Engineer: A tryptophan on a loop is the most distinctive residue of this site on CpaE, a pilus assembly protein from Chloroflexota.

The target sequence is: MIPLSLAQQLKSAGLIWRTNNYDFFAIPERGLDDRVFVLADMMAYTELVQGWPVVAFHGTAEWALDYILTSEVVWVPTEEQLRLALLEQLRAAGDEAEFSLEAGAEGYRLIIPGHGEPLFIAAPTAGEAYGQALLHLLRQP

The starting minibinder, 65 residues long, is: NNLNEEKVGFMVELEEKKEYVYLHVVKIIEKGGKKERLPFTLPYPKGEMSLRDIAKEAVSIVRAQ

A model of the two together, with the target as the first chain:
């Protein structure tokens, strides 16, 4: 999994979580920092409360709330989800959605060719490389 | 109020280590306004299944109980 700090940065930069079963998420600033939960119908699931999307929790006394707004949780995307989100972002920018990933003894290097200056990202994992590249693109005006 | 009604829920947390992914499951049984927590852990070797497929498998095992 990527660091929770990177997941939080991605959310702040505008990454939208379109919830699906078996996605992972974190709840910052509720005494649950560093814990990663699984979204599933029996455990933590989505519903509407007065028209607002929430993550609802089955029967736990560990929570201050029976539910929390999806805007208040942090999606922790997998490597595959980050790769697909990066490709989506590149396509939306009108690019050919191309990149190369090199694996080595010291980690990964991601290369995104551009119309001018290529983007280079070095990270210890492929997921973090994709996540950092996605963050860079989301922060563009 | 139905104090004899038993409600069963689960909480699943992901822990990723170097060679294994652990799904920490807490079965939550609510009866008569009281909650019991029954923890167990499902280990999965890395590299055979995606993380979301592991989560799906773990939830499937939990649902069968």
């Amino acid at each position: 999994m990527i660091p929770l700090s990177l997941a939080q940065q991605l959310k702040s930069a505008g990454l939208i979580w379109r919830t699906n079963n078996y996605d992972f998420f974190a709840i910052p600033e509720r005494g649950l920092d560093d814990r990663v939960f699984v979204l599933a119908d029996m455990m933590a699931y989505t519903e509407l409360v007065q028209g607002w999307p929430v993550v609802a929790f089955h029967g736990t006394a560990e929570w201050a709330l029976d539910y929390i707004l999806t805007s208040e949780v942090v999606w922790v995307p997998t490597e595959e989800q980050l790769r697909l989100a990066l490709l989506e972002q590149l396509r939306a920018a009108g690019d050919e959605a191309e990149f190369s990933l090199e694996a080595g003894a010291e980690g990964y290097r991601l290369i995104i060719p551009g119309h001018g200056e290529p983007l280079f990202i070095a990270a210890p994992t492929a997921g973090e490389a994709y996540g950092q590249a996605l963050l860079h693109l989301l922060r563009q005006p | 109020n139905n104090l004899n009604e038993e409600k069963v829920g689960f909480m699943v947390e992901l822990e990723e280590k170097k060679e294994y992914v652990y799904l920490h499951v807490v079965k939550i049984i609510e009866k008569g306004g009281k909650k019991e927590r029954l923890p167990f852990t499902l280990p999965y070797p890395k590299g055979e299944m995606s993380l979301r497929d592991i989560a799906k498998e773990a939830v499937s095992i939990v649902r069968a109980q």

Analyst: All structures and binding effects here are computed rather than measured. The binder's first strand pairs through backbone hydrogen bonds with target Val36 and Val38, while its helix lies over target Tyr22 and Phe24. The tryptophan is target Trp63. Each variant is built on, and compared with, the baseline, the best design so far.

Engineer: What does M11L+R52Q do?

Analyst: It ranks higher and becomes the baseline. On the first strand, Leu11 keeps methionine's contact with target Trp63 but leaves Phe37. On the helix, Gln52 replaces arginine's salt bridge to target Asp23 with a hydrogen bond, bonds to the backbone of Tyr22 instead of Asn21, and adds packing against Phe24. Either mutation could be responsible.

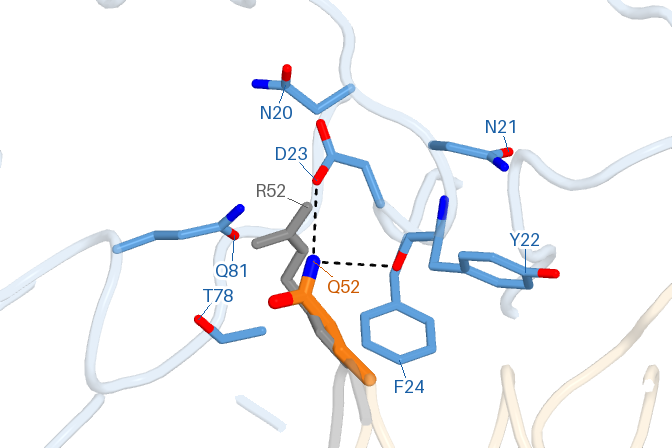
R52Q near target Tyr22, Asp23 and Phe24, with the old side chain gray, the new one orange and target residues blue. Dashes in these pictures mark polar contacts in a single prediction; only those that persist from model to model count as bonds in the text.

Engineer: And I28T+R37K, on the second and third strands?

Analyst: That pair ranks lower. Position 28 trades packing against target Gly59 for a hydrogen bond to the Thr60 backbone. Binder Lys37 still touches target Glu62 but lacks arginine's salt bridge. That loss may outweigh new packing along the first strand, though neither mutation is isolated.

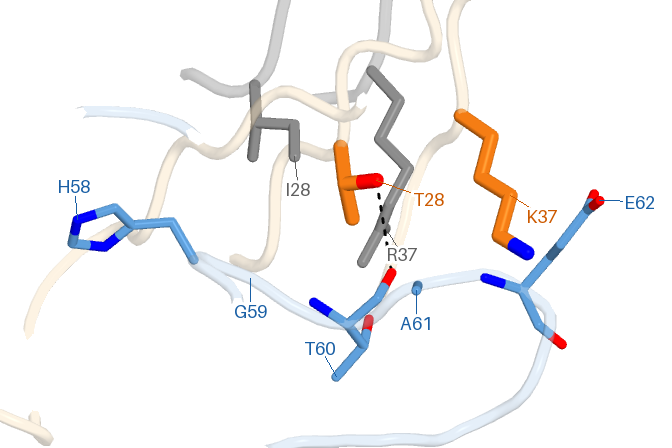
I28T+R37K beside target Gly59, Thr60 and Glu62.

Engineer: How about Q52Y?

Analyst: It is expected to hurt badly. Binder Gln52 hydrogen-bonds to target Tyr22 and Asp23 while resting against Phe24 and Thr78. With tyrosine, no reliable complex emerges. A rigid ring probably cannot fit where flexible glutamine or arginine can.

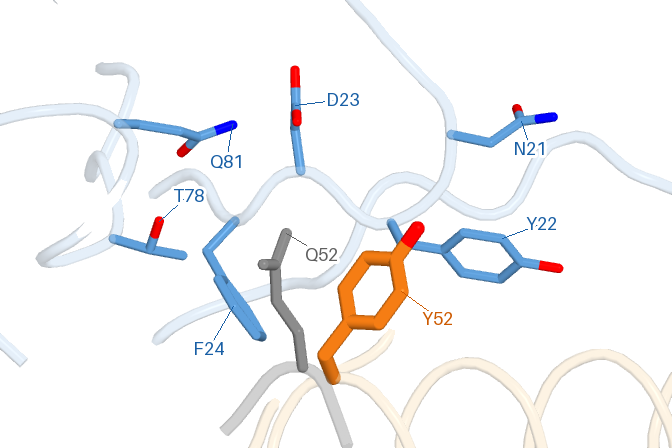
Q52Y with target Tyr22, Asp23, Phe24 and Thr78.

Engineer: What happens with R37L+A55I?

Analyst: It ranks far lower, and the binder's placement becomes uncertain. Leucine cannot keep the salt bridge to target Glu62, and isoleucine may crowd the spot where the helix's Ala55 meets target Val38. The two effects cannot be separated.

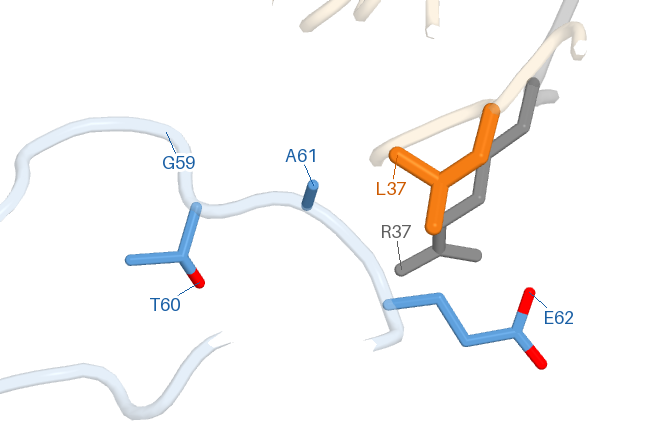
R37L near target Thr60, Ala61 and Glu62.

Engineer: And L51Y+Q52W, both on the helix?

Analyst: This ranks far below the baseline, with no dependable docking. Binder Leu51 normally sits against target Met1 and Phe24, and binder Gln52 shares that phenylalanine. Two bulky rings may overfill the area.

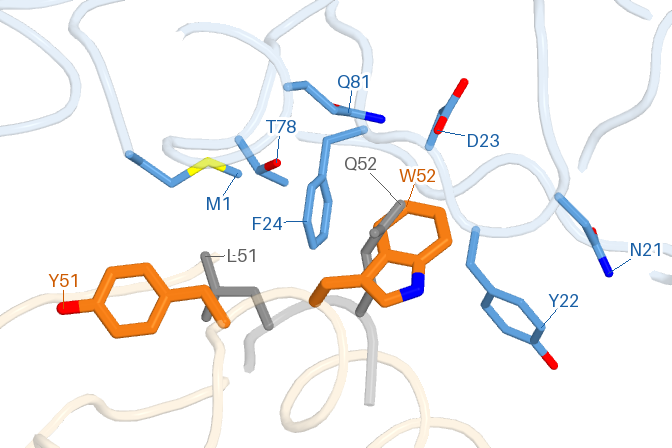
L51Y+Q52W beside target Met1, Tyr22 and Phe24.

Engineer: What about L51I alone?

Analyst: It is expected to hurt severely. Leucine's contacts with target Met1 and Phe24 give way to an unresolved arrangement. Isoleucine is the same size but branches nearer the backbone and suits helices less, so shape seems to matter here.

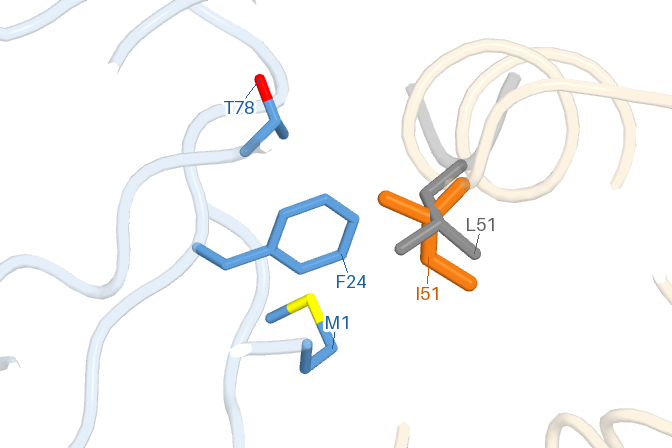
L51I with target Met1, Phe24 and Thr78.

Engineer: How does L11Y fare?

Analyst: It ranks much lower, leaving no trustworthy structure to inspect. Both leucine and methionine lie against target Trp63, which suggests that this spot suits a pliable nonpolar chain better than a ring with a polar tip.

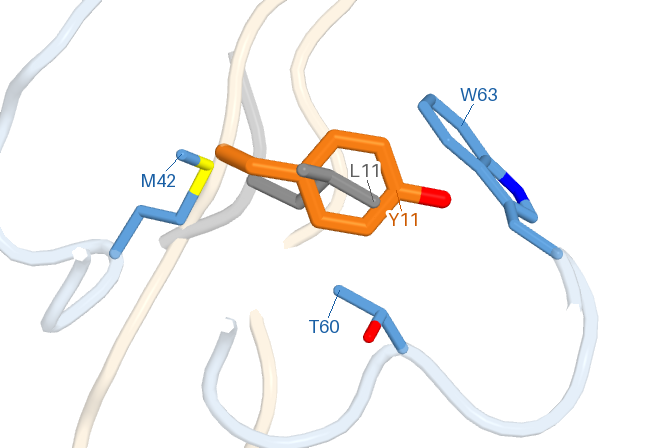
L11Y, overlaid on the earlier design's pose, near target Met42, Thr60 and Trp63.

Engineer: What of F10L+L14I, on the first strand?

Analyst: The pair is expected to help, and both mutations carry forward. Position 10 loses its contact with target Asp41. Binder Leu14 packs only against target Phe24, whereas isoleucine also reaches Met1, Val36 and Val38 and keeps the backbone pairing. Isoleucine favors strands and plausibly fills this hydrophobic patch better, but F10L may contribute too.

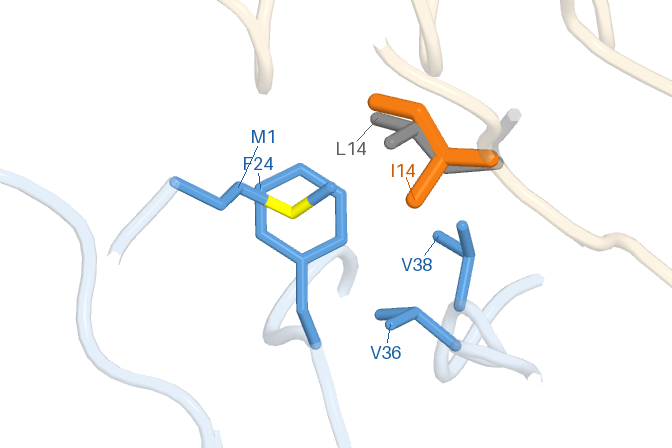
L14I among target Met1, Phe24, Val36 and Val38.

Engineer: And L51F+V59M?

Analyst: It ranks far lower, with no credible bound arrangement. In the baseline helix, Leu51 meets target Met1 and Phe24, and binder Val59 meets target Tyr22. Either larger side chain could keep the helix from seating.

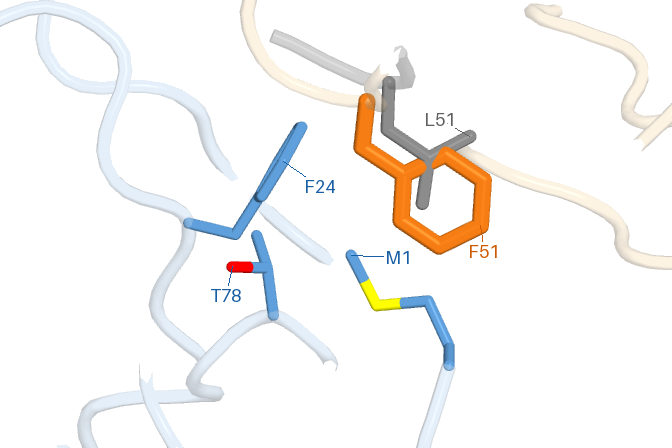
L51F near target Met1, Phe24 and Thr78.

Engineer: What does E13W+A64K change?

Analyst: The ranking stays about level, so the baseline stands. Binder Trp13 keeps contact with target Phe37 and replaces the salt bridge to Arg35 with packing, perhaps an even trade. Binder Ile14 loses target Val38, and helix position 64 makes no lasting contact either way.

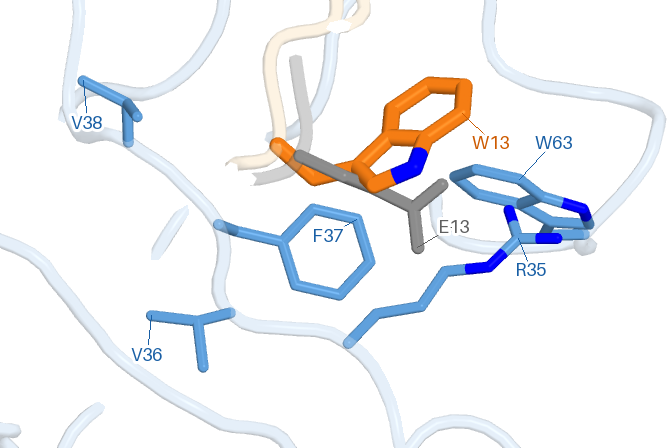
E13W beside target Arg35, Phe37 and Trp63.

Engineer: How about V12M?

Analyst: It is expected to hurt. Like valine, binder Met12 pairs with and packs against target Val38, and it adds Met43. The contacts don't explain the drop, though valine's stronger preference for strands might.

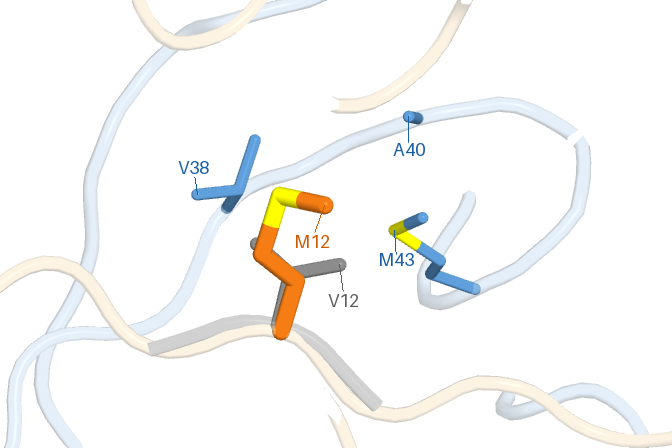
V12M with target Val38, Ala40 and Met43.

Engineer: And V12L+R63Q?

Analyst: That variant ranks far lower. Binder Leu12 also keeps target Val38 and adds Met43, while helix position 63 goes from grazing target Asp41 to resting on Met42. Losing valine may again be costly, but R63Q could share the blame.

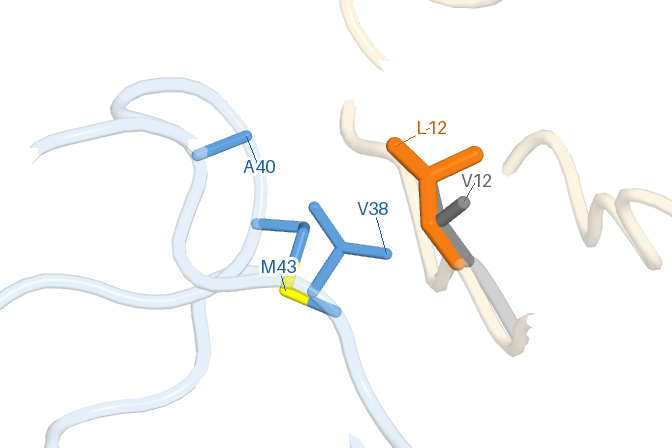
V12L near target Val38, Ala40 and Met43.

Engineer: What is predicted for E13V+K35M?

Analyst: A much lower rank, and no settled placement. Valine cannot form binder Glu13's salt bridge to target Arg35, and may be too short to compensate by packing as tryptophan seems to. The third strand's Lys35 only brushes target Ala61, though its mutation could still matter.

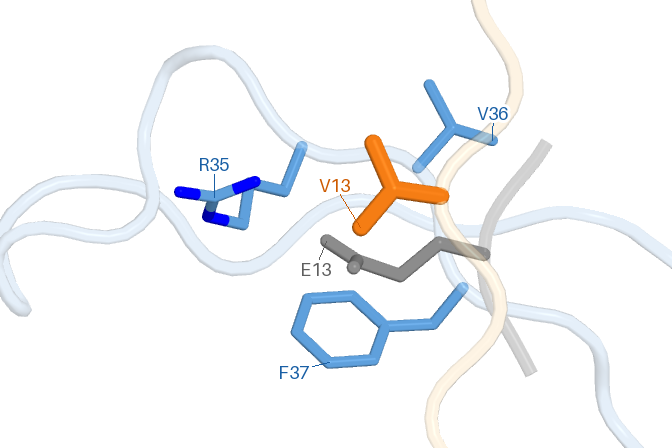
E13V beside target Arg35, Val36 and Phe37.

Engineer: And for E15M+Q52E?

Analyst: The pair is expected to hurt greatly, and the complex is too uncertain to read. The first strand's Glu15 has no stable target contact to lose. Glutamate at 52 would put negative charge beside target Asp23, glutamine's hydrogen-bond partner, so repulsion is plausible but unproven.

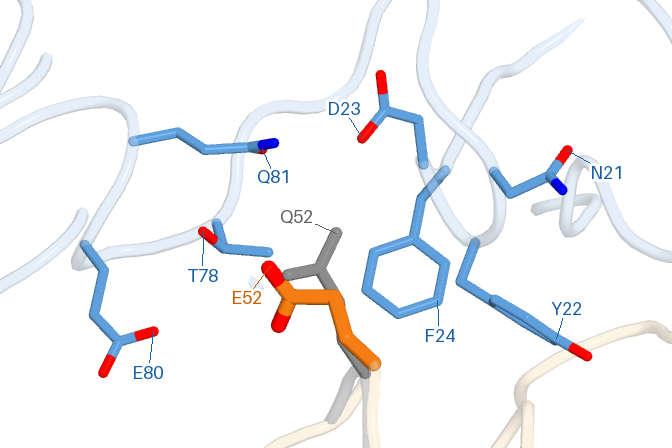
Q52E, overlaid on the earlier design's pose, near target Tyr22, Asp23 and Glu80.

Engineer: What about L23V, on the second strand?

Analyst: It ranks higher and becomes the baseline. Binder Leu23 just grazes target Val38, and valine makes no consistent contact. Elsewhere, binder Ala55 gains target Tyr22, while binder Gln52 loses its hydrogen bond to target Asp23. The smaller residue may let the helix settle differently, but the contacts give no clear explanation.

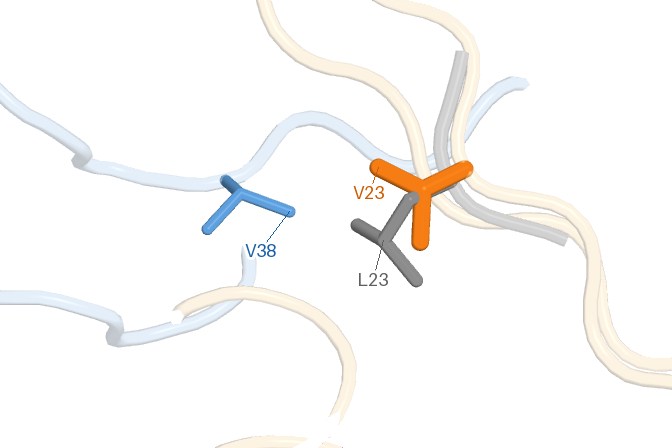
L23V with target Val38.

Engineer: How does V59P fare?

Analyst: It ranks far lower. Proline loses valine's contact with target Tyr22, and the binder shifts. Binder Ala55 also leaves that tyrosine, and binder Arg63 loses a salt bridge to target Asp41, although a few contacts form elsewhere. Lacking a backbone amide hydrogen, proline probably distorts the helix.

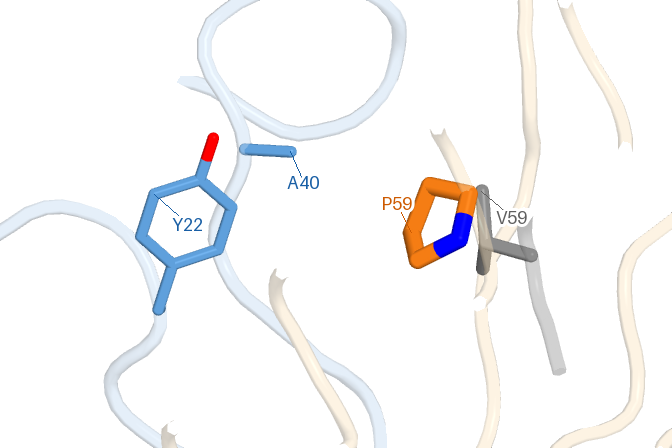
V59P near target Tyr22 and Ala40.

Engineer: Which design is best overall?

Analyst: The one carrying F10L+M11L+L14I+L23V+R52Q, which ranks far higher than the start and has a confidently predicted interface.

Its sequence is: NNLNEEKVGLLVEIEEKKEYVYVHVVKIIEKGGKKERLPFTLPYPKGEMSLQDIAKEAVSIVRAQ

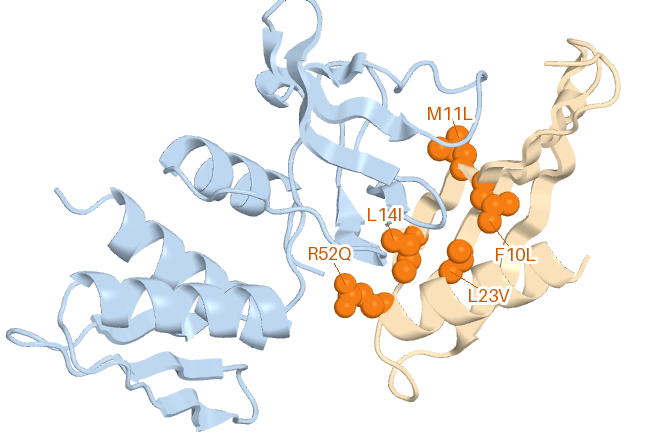
The final complex, with the target pale blue, the binder pale orange and side chains that differ from the start as orange spheres.

Engineer: So what does this target want from a binder?

Analyst: The predictions favor a strand paired with target Val36 and Val38, carrying the beta-branched binder residues Val12 and Ile14. Alongside them, binder Leu11 covers target Phe37 and Trp63. Binder Glu13, Arg37 and Arg63 complement the charges of target Arg35, Glu62 and Asp41, respectively, although tryptophan appears tolerated at 13.

On the helix, they favor leucine at 51 against target Met1 and Phe24, a flexible hydrogen-bond donor such as glutamine at 52, and compact alanine and valine at 55 and 59 against target Tyr22. Behind the interface, valine is preferred to leucine at binder position 23.

They argue against tyrosine at 11 or 52, methionine at 12, isoleucine at 51 and proline at 59. Rings at 51, negative charge at 52, extra bulk at 55 or 59 and replacing binder Arg37 also look unfavorable, though that evidence comes only from paired mutations.